Fitting a minibinder to an Oceanospirillum catalase

The surface this binder covers on Oceanospirillum catalase is made of helices and neighbouring loops, with phenylalanine, leucine and methionine side chains lying among charged ones. The binder is a three-helix protein of 64 residues. All structures and changes in binding described here are computed, and none has been confirmed by measurement.

The target sequence, possibly just one domain of the protein: METPSVSSSTRYTRLVQDYREKERAAETVNADAAEQADIDSEKALLEREKNQVISELSKRDQEVRAHEEAHASVGGRYASAPSYDMTEGPDGREYAVGGQVTIDTSPVPDDPEATLDKSQVVERAALAPAQPSEQDLKVAAEARAMGNEARVEILERDFHERVTESENTKDSNDTGLTDEPSQNEPDELYPQFPSGIYKEPKSFSFGLNFPQSFVGGQESATGMTVAQQLKDRFDTMGLSFPPQPLGQQVAVTV

The starting binder: SNYYPSMSEAQKAEVLRLARALGADEGYSKEDIKEGLKYTLRLLAYYGVPKDLFFEVERILASV

A script picks the substitutions, which are always in the binder. Each mutant is built from and compared with the incumbent, the best design so far, and only an improvement is carried forward.

The binder with A24E is predicted to match the incumbent. Neither side chain at this first-helix position steadily touches catalase. The binder shifts and trades one salt bridge for another elsewhere, with no clear net benefit.

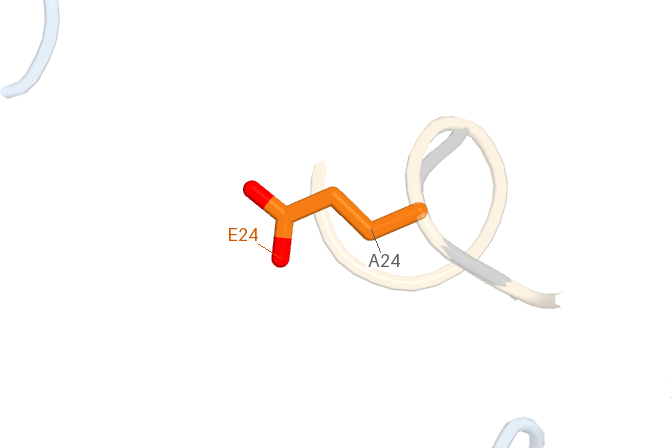
A24E, with the old binder overlaid on the new pose and no target residue near enough to draw; close-ups show old side chains in gray, new in orange and target residues in blue. Only one of the repeated predictions is pictured each time, with dashes for its possible hydrogen bonds; the text follows the consensus of the predictions, so the two can differ.

With Y46P and F54M in place, predicted binding falls, and no reliable pose emerges. The binder's Tyr46 had rested against target Val152, Phe241 and Pro242, while its Phe54 had no steady partner. Proline removes that ring and can disrupt the second helix, making it the likelier, though unproven, cause.

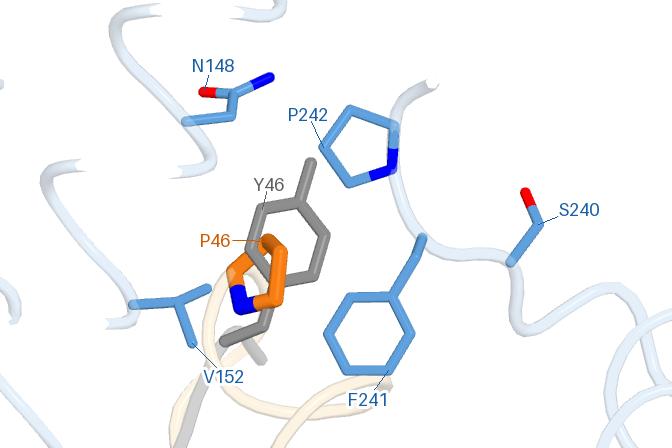
Y46P overlaid on the earlier pose, near target Val152, Phe241 and Pro242.

R42K leaves the binder's predicted potency about the same. In the second helix, arginine paired with target Glu149; lysine pairs with Glu156 instead and still touches Phe241. Either long, positive side chain seems able to find an acidic partner here.

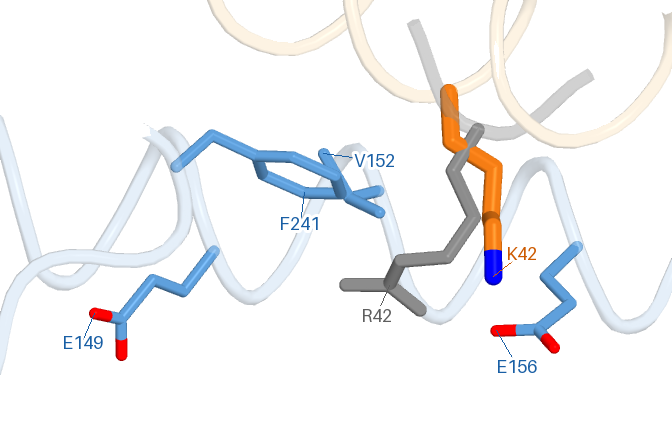
R42K with target Glu149, Val152, Glu156 and Phe241.

The A13W variant brings no predicted gain or loss. Alanine in the first helix touched target Pro201 and Phe204, and tryptophan touches Glu200 and Pro201. The larger ring apparently just rearranges contacts along this loop.

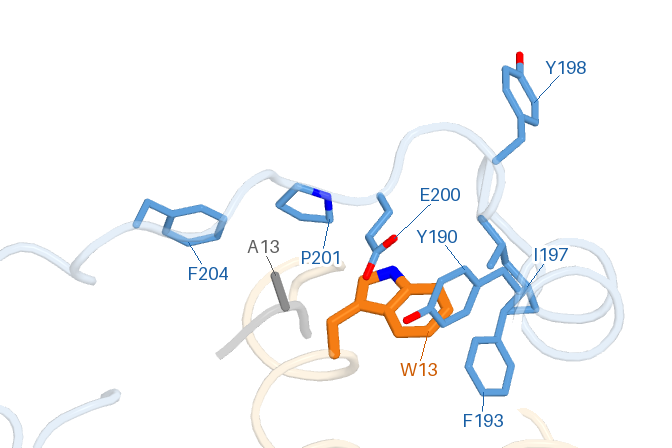
A13W beside target Glu200, Pro201 and Phe204.

The binder with S29A, F54Y and R59H is expected to bind about as well as the incumbent. Positions 29 and 59 have no steady partner before or after. The new tyrosine in the third helix reaches target Leu155, but other contacts come and go, perhaps cancelling out.

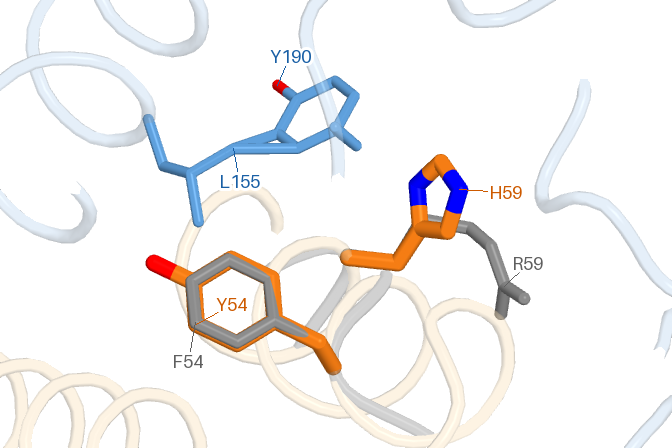
F54Y and R59H with target Leu155 and Tyr190, the old binder overlaid on the new pose.

With P50D, L53M and A62D in place, predicted binding rises, and this mutant becomes the incumbent. In the third helix, Asp62 forms a salt bridge with target Arg162 where alanine had no partner, and Met53 keeps leucine's contact with target Tyr198. The binder's loop residue Asp50 only grazes that tyrosine. Charge pairing may help, but the pose also moves, and no single substitution can take the credit.

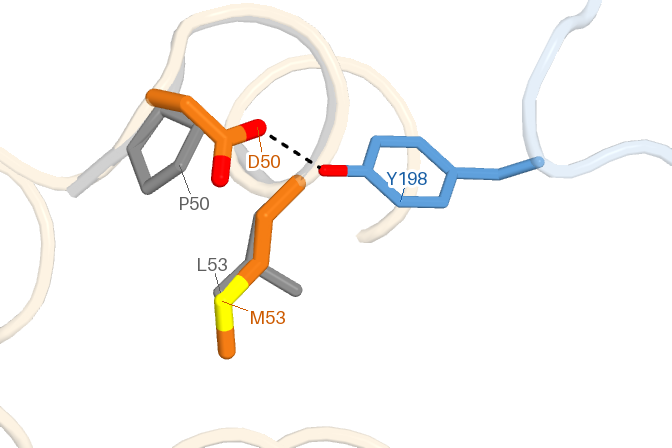
P50D and L53M near target Tyr198, the old binder overlaid on the new pose.

V15F and D52N together make the binder far less potent in the prediction. Phenylalanine keeps valine's contact with target Phe234 and adds Leu239, while position 52 leaves target Phe193 and only brushes Leu189 and Tyr190. The bulkier ring may push the first helix out of place, though the lost charge could matter too.

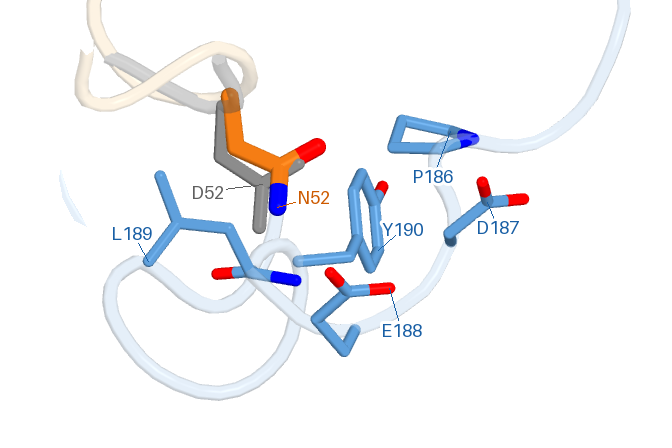
D52N near target Leu189 and Tyr190, the old binder overlaid on the new pose.

The Y28L variant is dropped, as it is predicted to bind worse. The loop tyrosine lay against target Phe214 and Val226 and hydrogen-bonded to Gln229. Leucine keeps the greasy contacts but cannot make that bond, and the binder's Asp32 loses its own bond to the backbone of target Val226. Polar anchoring seems useful here.

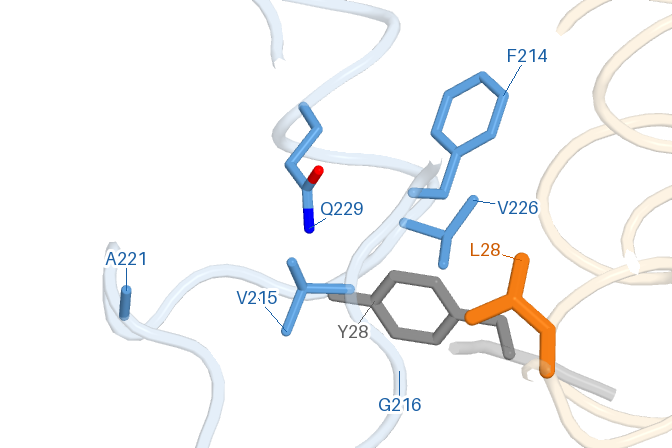
Y28L with target Phe214, Val215, Val226 and Gln229.

The binder with Y3V, K34R and D50N is predicted to underperform the incumbent. Near the binder's N-terminus, position 3 swaps target Lys138 for Ala141. Position 34 stays without a partner, and position 50 loses its faint touch on target Tyr198. These small changes do not clearly explain the decline.

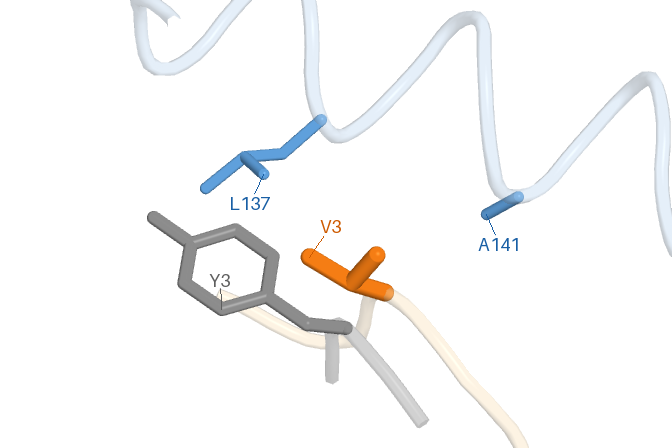
Y3V near target Leu137 and Ala141, the old binder overlaid on the new pose.

With A13R and E58R in place, computed binding improves, and both substitutions are carried forward. The binder's Glu58 paired with target Arg162 but sat close to the like-charged Asp158. Arginine there lies against target Phe159 and forms a salt bridge with Glu156, while position 13, lately without a partner, reaches target Phe193. The charge reversal plausibly suits this acidic stretch, although its effect is not isolated.

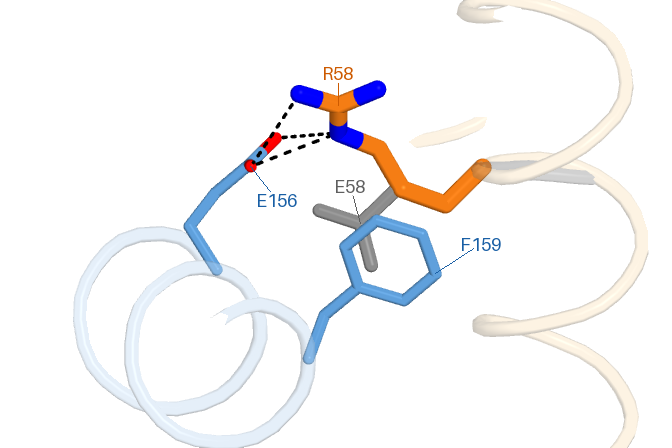
E58R with target Glu156 and Phe159, the old binder overlaid on the new pose.

Y3F, Y28N and D32E leave predicted potency essentially unchanged. Position 3 only skims the target either way, and glutamate at 32 preserves aspartate's contacts with target Thr225 and Val226. Asparagine at 28 gives up target Phe214 and Gln229 but bonds to the backbone of Gly217. That hydrogen bond may be why it is tolerated where leucine was not.

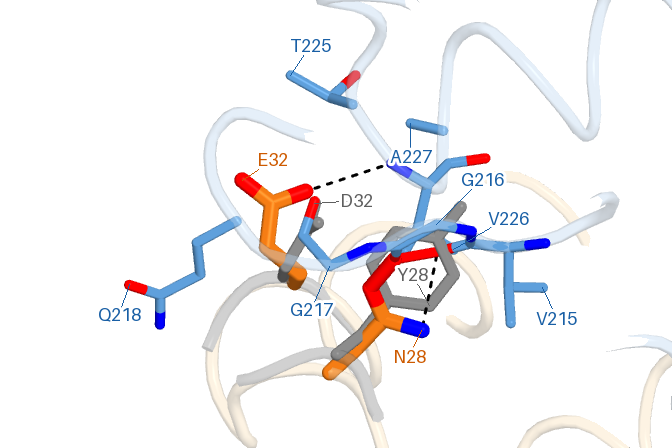
Y28N and D32E with target Gly217, Thr225 and Val226.

The variant with D25W, A45V and F55I is predicted to bind far worse, and cannot be placed with confidence. The binder's Ala45 had nestled against target Arg151 and Val152, and its Phe55 against Asp158, Phe159 and Arg162, while Asp25 hardly reached Pro211. Crowding at 45 or losing the ring at 55 could be responsible, though tryptophan is not cleared.

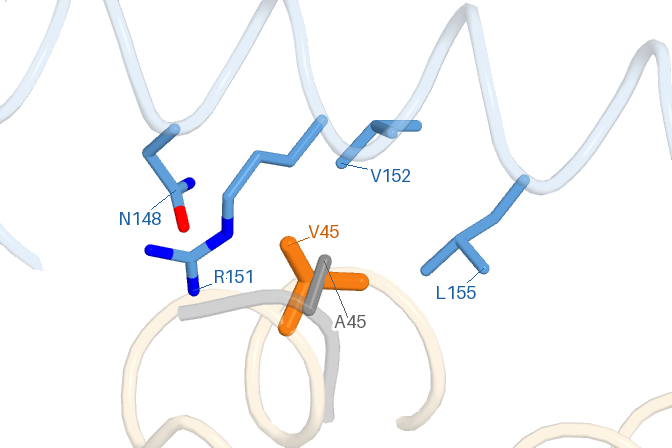
A45V with target Asn148, Arg151, Val152 and Leu155.

The binder with S1V is predicted to be on a par with the incumbent. Its first residue has no steady contact as serine or valine, so extra hydrophobicity probably has nothing to work on.

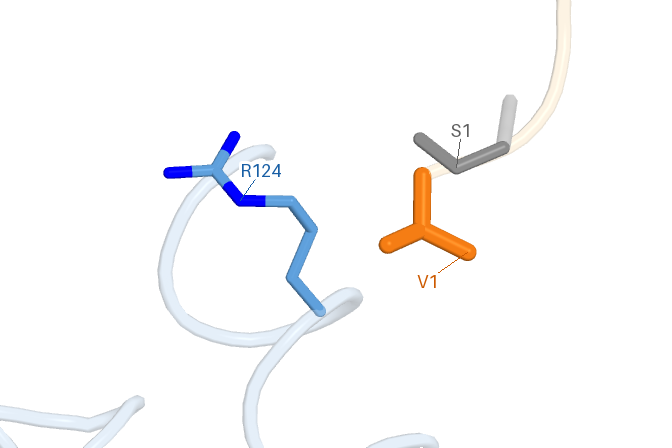
S1V near target Arg124.

With T40N, L43I and R58F in place, predicted binding falls steeply and the pose becomes uncertain. The binder's Leu43 had fitted among target Phe234, Leu239 and Phe241, with its Thr40 at the edge of that patch. Isoleucine branches differently, asparagine is more polar than threonine, and phenylalanine cannot keep the salt bridge to target Glu156. Any of these could contribute.

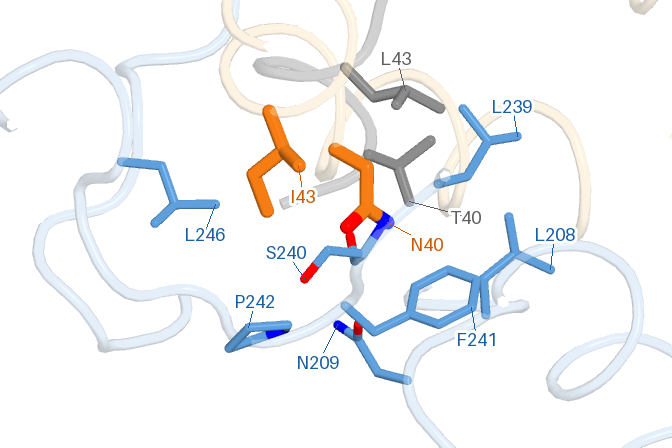
L43I and T40N near target Leu239, Phe241 and Pro242.

D25A makes the binder neither more nor less potent in the model. The loop aspartate only grazed target Pro211, and alanine has no steady contact, suggesting that this side chain contributes little.

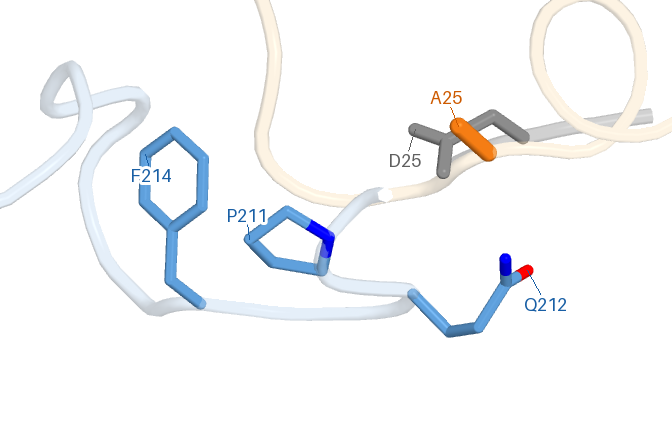
D25A near target Pro211, Gln212 and Phe214.

The variant with Y4E, L41Y and F55L is discarded, with much weaker predicted binding. Position 4 trades contact with target Arg144 for a salt bridge to Arg151, and position 41 newly reaches Glu156. Leucine at 55 keeps target Phe159 and Arg162 but loses Asp158, and the binder's Ala45 loses its backbone bond to Arg151. Both mutants replacing Phe55 fare badly, which implicates the ring without proving its role.

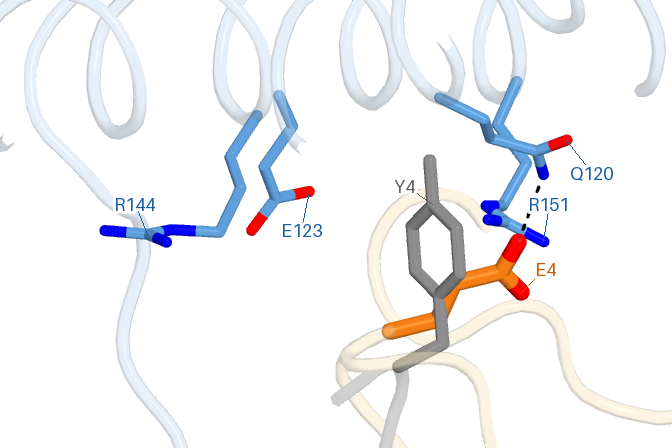
Y4E with target Gln120, Glu123, Arg144 and Arg151.

The binder with G23A is predicted to outbind the incumbent, and replaces it. Neither residue steadily touches catalase, but alanine favors a helix more than glycine does and may firm up the first one. The pose adjusts: the binder's Leu18 reaches target Phe234, and its Tyr3 and Val49 gain backbone hydrogen bonds to Arg144 and Arg151, while a few other contacts lapse.

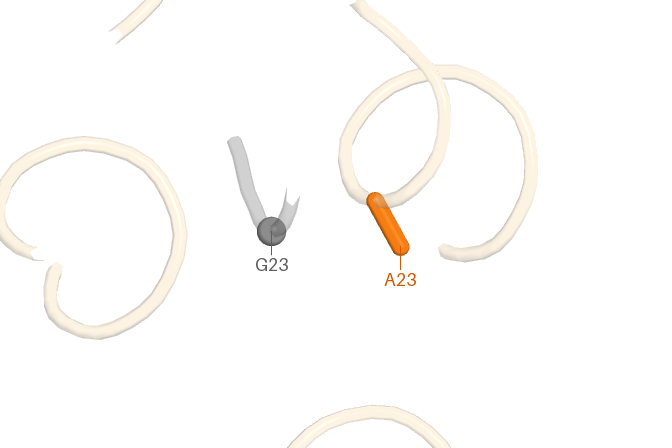
G23A, with no target residue close enough to draw.

With L43R in place, predicted binding drops sharply. Arginine still touches target Phe234, Leu239 and Phe241, and even bonds to the backbone of Leu239. However, the binder's Gln11, Leu18 and Tyr39 each lose a contact nearby. Placing a charge in this oily cluster probably costs more than a hydrogen bond repays.

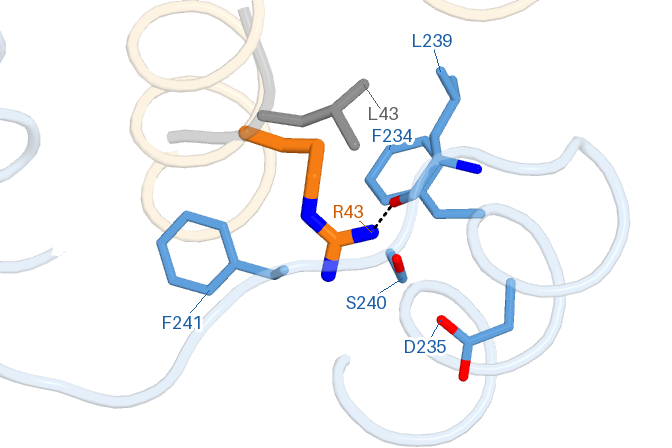
L43R with target Phe234, Leu239, Ser240 and Phe241.

The best design overall carries A13R, G23A, P50D, L53M, E58R and A62D. It has a confidently modelled interface and is predicted to bind far better than the starting binder.

Its sequence: SNYYPSMSEAQKREVLRLARALAADEGYSKEDIKEGLKYTLRLLAYYGVDKDMFFEVRRILDSV

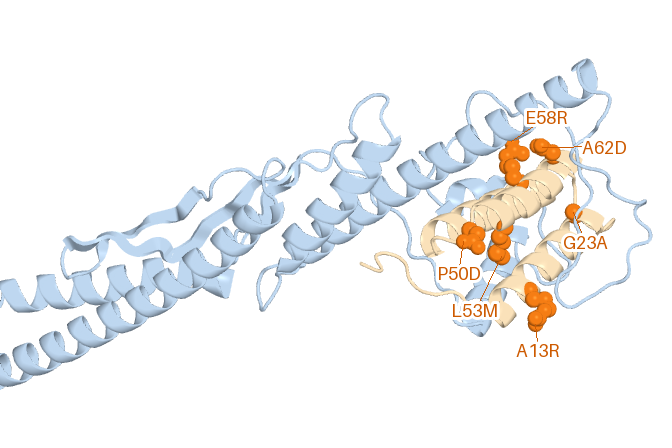
The final complex, with the target pale blue, the binder pale orange and side chains that differ from the start as orange spheres.

The predictions favor a binder that covers target Phe234, Leu239 and Phe241 with uncharged, hydrophobic side chains, supplied here by Val15, Leu18, Tyr39, Leu43, Tyr46 and Tyr47. The evidence is clearest for leucine at 43. Along the target helix running through Arg151 to Arg162, they favor a small residue at binder position 45, an aromatic ring at 55 and a positive charge at 58 facing Glu156, though all three lessons come from combined substitutions. Binder Asp62 ends up against target Phe159 without its earlier salt bridge, so that pairing looks less certain.

Elsewhere, the models prefer a side chain that can hydrogen-bond at binder position 28 and alanine over glycine at 23, accept arginine or lysine at 42, and tolerate the single substitutions tried at 1, 24 and 25. They argue against charge at 43 and, more tentatively, against extra bulk at 15 or 45 and proline at 46.